# Designing a minibinder against a DUF4376 protein

The target is a DUF4376 domain-containing protein from Halomonadaceae.

Target sequence: MWARINDGTVAEITDIDPKGRFHPSIEWVEFDGRTNIQIGWHYDGNEFTPPAGATLSEIAEIKRHAIDRAREAAIDAGFTHDFNGTQDVVQTRARDRENITGLAVSAQLMLTNGDTTSTLPFRAESDTTYQLTAQEIVDLAQAAQQHVSAQYAHAWELKDQIESALAAEDRAALEAISW

Starting binder: SDDDPDSPAGRRRRRRQIERALRSLIEQAVKVTGDPNVLMRALRAFIREFNLDRRYVRRLVRRGLREERRRRQ

Modelled complex:
């Protein structure tokens, strides 16, 4: 589902992908079709918010989907890793995660065959190429897994806060929950 | 002797090592990618090197992905 945004307000909703069909100045925002987003809702560039009079259940559903999107953005943002005293950013977009997985398999193959000294190249966000042993690659892959898992844990914490605010019927608390 | 890599005990120890490596790889990889085809491509060299049953590995990958998706709900 996609929403056309006009002056911070949802003006149109469609299930037809708008890519390439409209003037590039027109803002379209993709959202999960199970969300109760409707014409007249507000959009601030990150979150949809219902107009005054929306039910707490509608607000909670919007917050859950906003958290899901923010989690995915945080996963894709990368993380800082220590390369033997040098701090650099590991890129973690989908393609980067595929590359890290392939590198981790190569490293585990090396370790399982007793190769502890050969290195493989890894390029970080700074465009610096690091020569990493199999164990250093396993540690890098573990850090990437921990980065992804931490974003899911943060999303769970916020979703638990949503359920608590909903149970307490606390609209102000519910509306304050964000990434 | 039991320290001989070609003895029955040595071969059993090697199989356990390979199985631990495989399970560790899958456990980590499912947390960073959700595509079974990507995972099977990444594991191809490992499967070939250690003569693993490709169908068995695919079942482990699918199980790991299913479990991770449930945990992430």

All structures and effects on binding here are computed, not measured, and reflect how a structure prediction model judges the interface.

## 1. L43E/A45G/E49I

On binder helix 2, L43 rests against target V105, A45 grazes target L109, and E49 touches L109 while hydrogen-bonding to target N113. The candidate is predicted to bind far worse than the start, which remains the running best. No reliable pose emerges. Placing a charge against a nonpolar valine is a plausible cause, but the edits are not separated here.

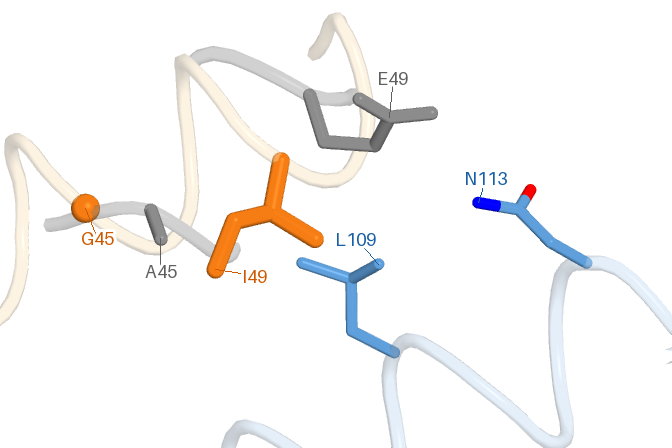
E49I and A45G overlaid on the earlier pose near target L109 and N113, with old side chains gray, new ones orange and target residues blue. The close-ups each come from a single predicted structure, whose polar contacts are dashed; only those that persist from model to model count as bonds in the text.

## 2. R14H/V38K

R14, on binder helix 1, hydrogen-bonds to target N113 and the backbone of T112; V38, on helix 2, touches target E98. Predicted affinity falls sharply, and both edits are dropped. The binder cannot be placed with confidence. Histidine may be too short to replace arginine's bonds, though the lysine could also be responsible.

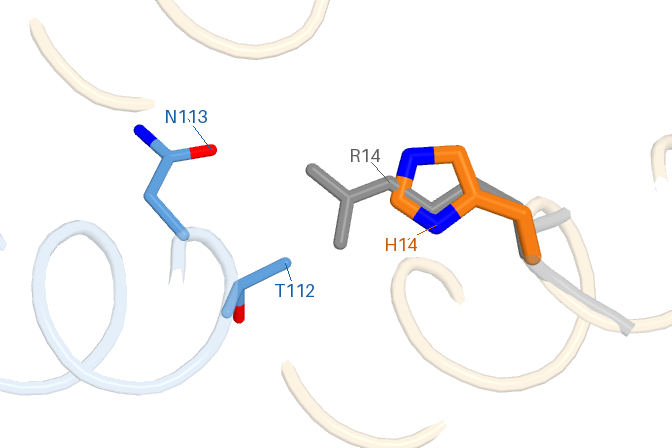
R14H overlaid on the earlier pose, beside target T112 and N113.

## 3. Q28L

Binder Q28, on helix 1, only skims target A141, Q142 and Q145. The edit is predicted to strengthen binding and enters the running best. Leucine settles against those same residues, although binder V32 loses contact with target A144. The branched side chain probably fits more snugly against the alanine and the carbon portions of the glutamines.

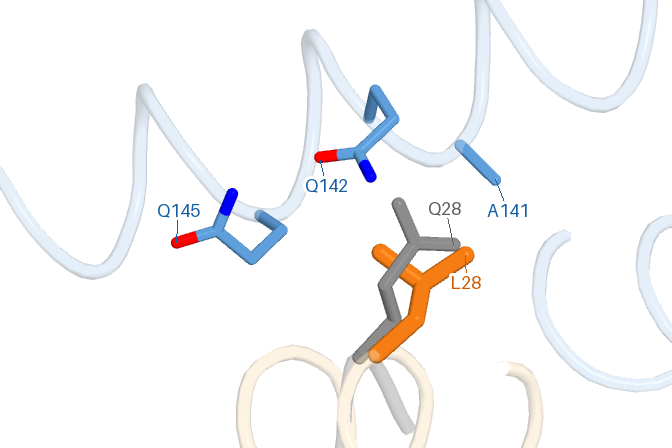
Q28L with target A141, Q142 and Q145.

## 4. E19D/K31V

On binder helix 1, E19 has no lasting target contact, and K31 leans on target Q145. Predicted affinity rises, and both edits carry forward. D19 stays off the interface, while V31 touches target V148 as well as Q145. Elsewhere, binder V32 regains target A144, binder F50 reaches target L109, and binder R72 hydrogen-bonds to target Y152. Nonpolar packing by V31 is the likelier explanation, though it is not tested alone.

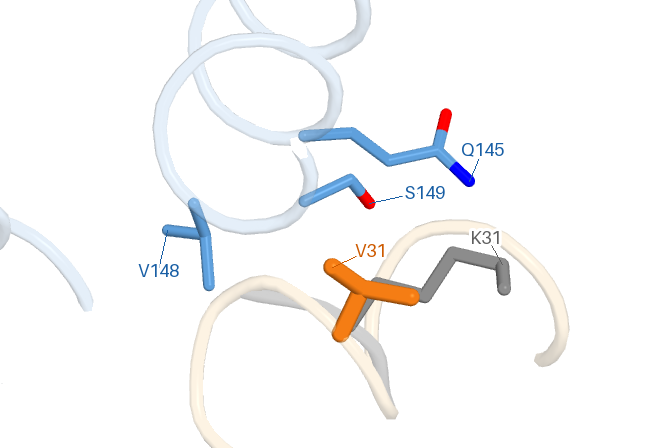
K31V with target Q145, V148 and S149.

## 5. A21S/V32Q/R72Q

On binder helix 1, A21 touches target Q108, and V32 lies against target R97, A144 and Q145. R72, on helix 3, hydrogen-bonds to target Y152 and W156. The result is a large predicted loss, so the running best stands. S21 bonds to target T112, Q32 loses Q145, and Q72 touches Y152 without the former hydrogen bonds. Polar groups at the previously nonpolar positions 21 and 32 may be costly to bury.

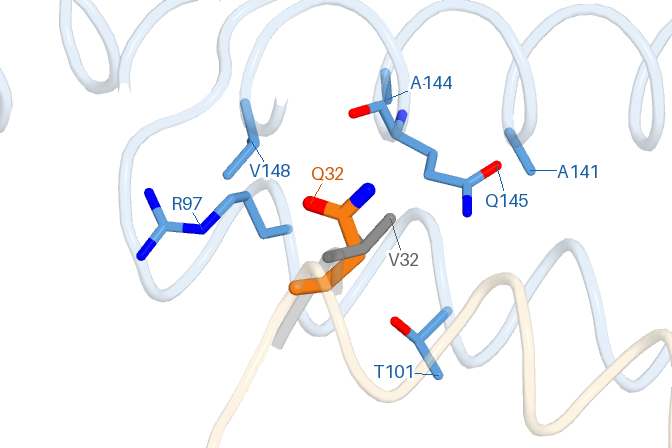
V32Q among target residues including R97, A144 and Q145.

## 6. E27R

Binder E27, on helix 1, brushes target Q145. Predicted affinity is about the same, and the edit is not kept. Arginine finds no steady partner, and binder L28 slips off Q145. Tolerance of a charge reversal suggests that position 27 mostly faces solvent.

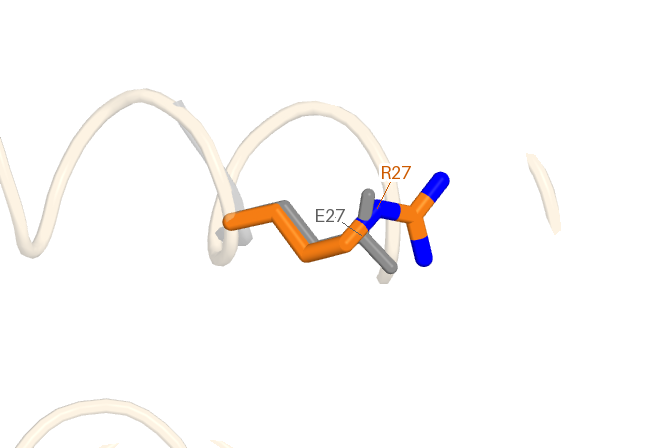
E27R, with no target residue near enough to draw.

## 7. F46M

The ring of binder F46, on helix 2, covers target Q108 and L109. This candidate is predicted to bind about as well as the running best, which stays. Methionine keeps only L109, so nonpolar contact with that leucine may matter more than the ring itself.

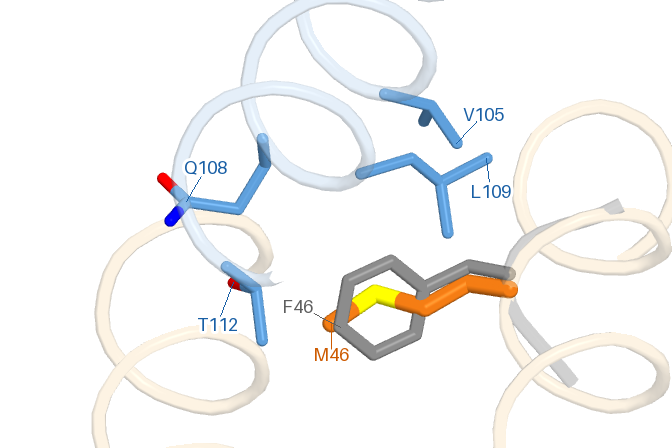
F46M with target V105, Q108, L109 and T112.

## 8. A42E/F50I

On binder helix 2, A42 lightly meets target T101, G102 and V105, while F50 sits against target L109, T112 and N113. The pair is predicted to weaken binding and is discarded. E42 touches target T101 and E98, bringing like charges together, and I50 retains only L109. Binder T33 gains a hydrogen bond to T101, but binder R14 and E49 lose theirs to N113. Repulsion, a loosened patch around N113, or both could explain the loss.

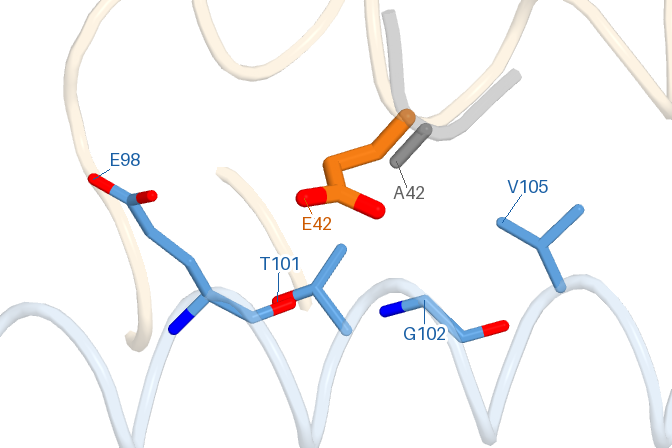
A42E with target E98, T101, G102 and V105.

## 9. E49W/R72E

Binder E49 hydrogen-bonds to target N113 beside L109, and binder R72 to target Y152 and W156. Predicted affinity is far lower, and neither edit survives. With no dependable pose, contacts cannot tell us whether tryptophan's bulk or the reversed charge is to blame.

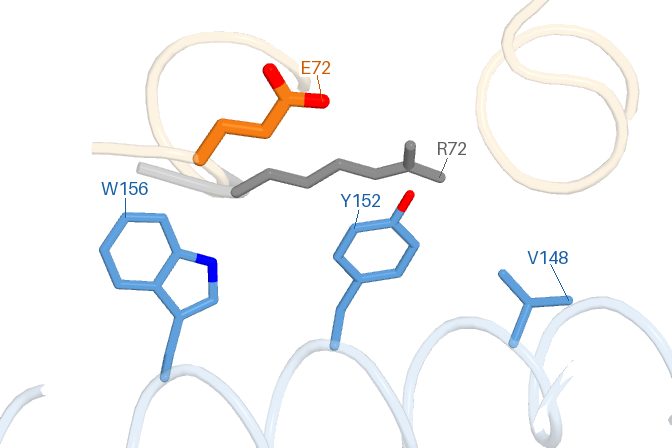
R72E overlaid on the earlier pose, near target V148, Y152 and W156.

## 10. R72Q

Binder R72, the partner of target Y152 and W156, now changes alone. Predicted affinity holds roughly steady, and the running best keeps arginine. Glutamine preserves the hydrogen bonds, and binder R71 comes to rest on W156. A positive charge therefore seems unnecessary at 72, and candidate 5's loss more likely involves A21S or V32Q.

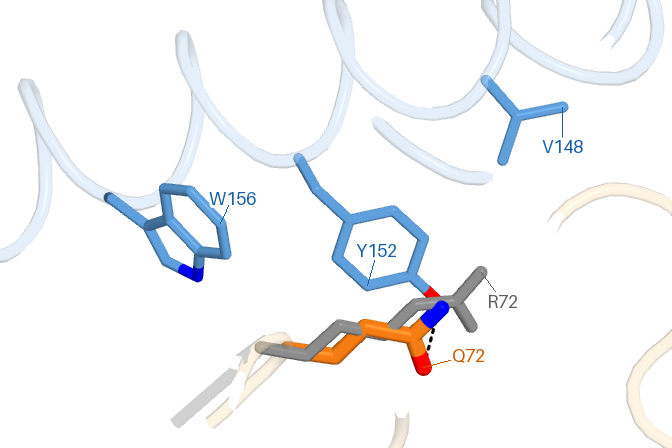
R72Q with target V148, Y152 and W156.

## 11. L28T

Binder L28 nestles against target A141, Q142 and Q145. There is no clear predicted gain or loss, so leucine stays. Threonine gives up Q142 but still fits against A141 and Q145, adding a hydrogen bond to the latter that may offset its smaller surface.

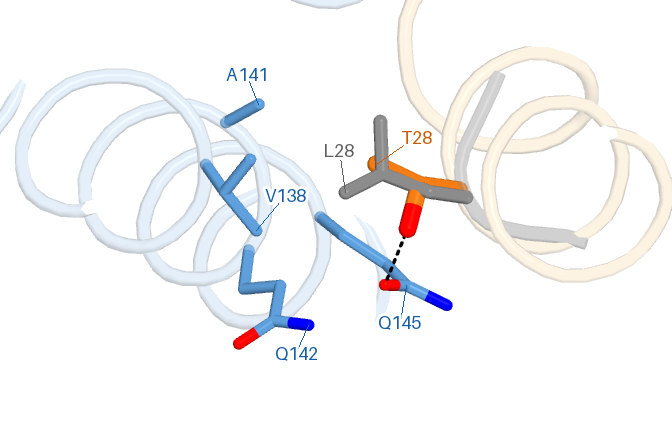
L28T with target V138, A141, Q142 and Q145.

## 12. R14N/I18Q/L25F

Along binder helix 1, R14 bonds to target T112 and N113, I18 grazes T112, and L25 fits against target A104, V105 and Q108. The candidate is predicted to bind far worse and is set aside. N14 and Q18 make no steady contact, F25 trades Q108 for target T101, and binder E49 and F50 lose their hold on N113. As in candidate 2, shortening residue 14 is a suspect, though the bulkier F25 might also shift the helix.

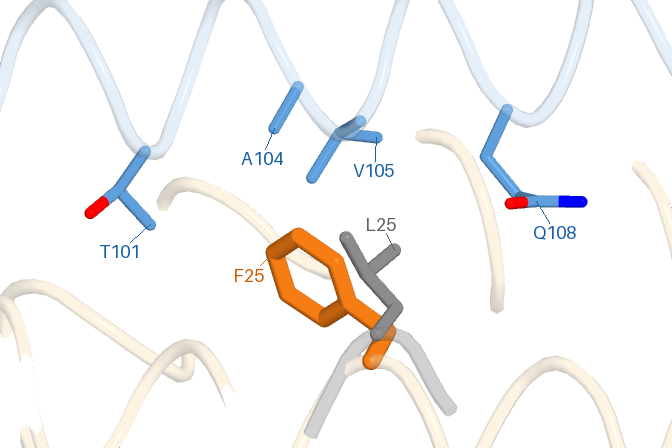
L25F with target T101, A104, V105 and Q108.

## 13. E27V/A45G

Binder E27 and A45 make glancing contact with target Q145 and L109, respectively. Predicted affinity is essentially unchanged, and neither edit is adopted. The new residues remain just as peripheral, which suggests that A45G alone does not account for candidate 1.

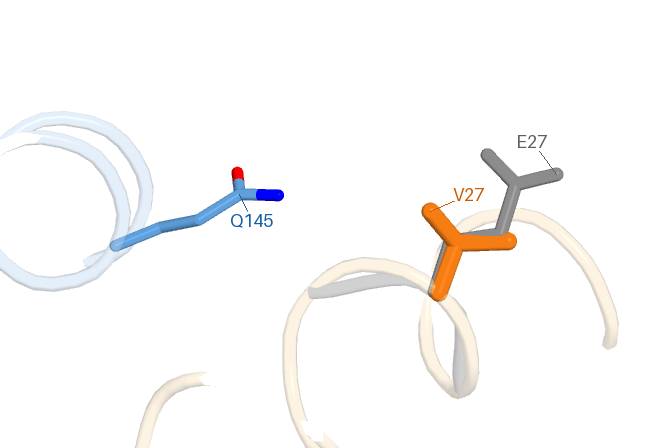
E27V beside target Q145.

## 14. A29V/V32L/A42K

Binder A29, on helix 1, and A42, on helix 2, both skim the surface around target T101. Binder V32 contacts target R97, A144 and Q145. The edits bring a predicted gain and become part of the running best. V29 now presses on T101, and K42 on T101 and target G102. L32 shifts its packing from R97 to target I100 while keeping a backbone hydrogen bond to R97, and binder T33 bonds to T101. Larger side chains probably fill spare room, and lysine should suit nearby target E98 better than glutamate does, but no single edit can be credited.

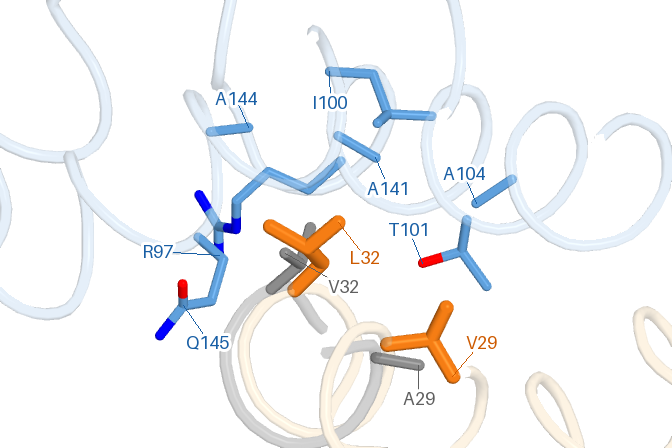
V32L and A29V among target residues including R97, I100, T101 and A144.

## 15. E49I

Binder E49 touches target L109 and hydrogen-bonds to N113. Binding is predicted to be much the same, so glutamate remains. Isoleucine keeps L109 without the bond; binder F46 gains target V105, while binder T33 loses its packing against target T101. The bond appears dispensable, leaving L43E the leading suspect in candidate 1, although the background differs.

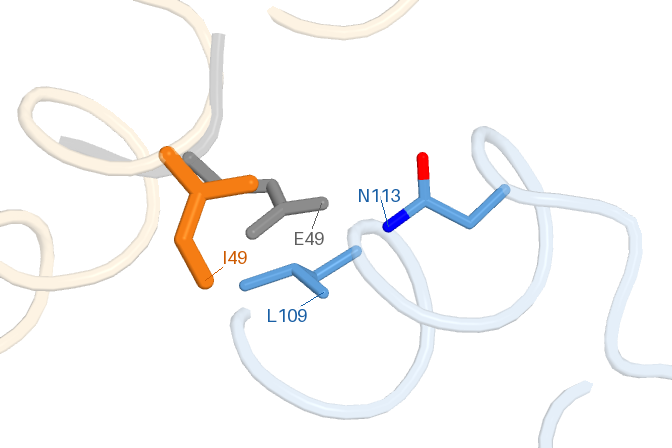
E49I with target L109 and N113.

## 16. T33V

T33, in a binder loop, touches and hydrogen-bonds to target T101. Predicted affinity scarcely moves, and the edit is left out. Valine, lacking a hydroxyl, contacts target E98 instead, while binder L32 and K42 lose target I100 and G102, respectively. These contacts may be minor, or the new one may compensate.

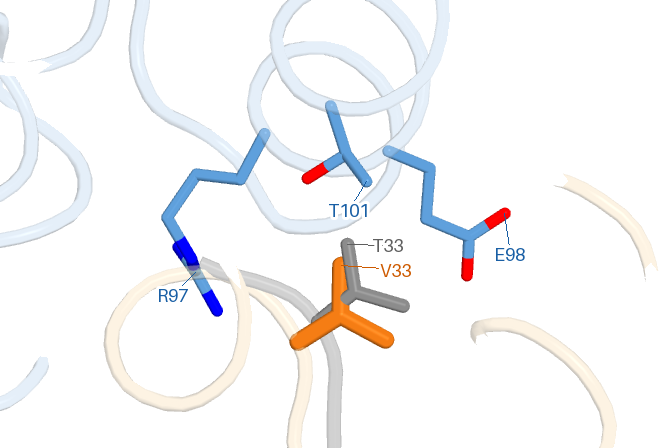
T33V with target R97, E98 and T101.

## The overall best

Candidate 14 is the overall best. It carries E19D/Q28L/A29V/K31V/V32L/A42K, has a confidently modelled interface, and is predicted to bind far better than the start.

Final binder: SDDDPDSPAGRRRRRRQIDRALRSLIELVVVLTGDPNVLMRKLRAFIREFNLDRRYVRRLVRRGLREERRRRQ

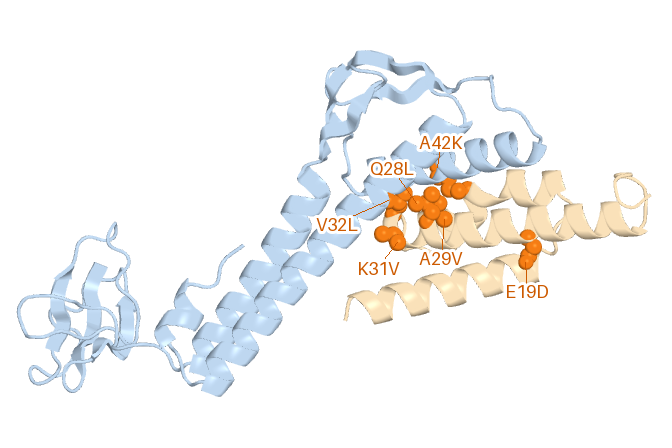
The final complex, with the target pale blue, the binder pale orange and side chains changed from the start as orange spheres.

## What this target wants

The predictions favor close, largely nonpolar packing from binder helix 1: leucine or threonine at 28, valine at 31, and V29 and L32 together with K42 on helix 2. These cover target I100 to G102 and the face from A141 to V148. They also favor retaining binder R14 and F50 against target T112 and N113, and the nonpolar A21, L25, V38 and L43, although that evidence comes only from combined edits.

Binder position 46 accepts phenylalanine or methionine, and 72 accepts arginine or glutamine, both able to hydrogen-bond to target Y152. Positions 27, 33, 45 and 49 allow some variation.

The predicted losses, all from combined edits, argue against shortening binder R14, putting polar groups at 21, 32 or 43, placing an acid at 42 or 72, and introducing bulky rings at 25 or 49.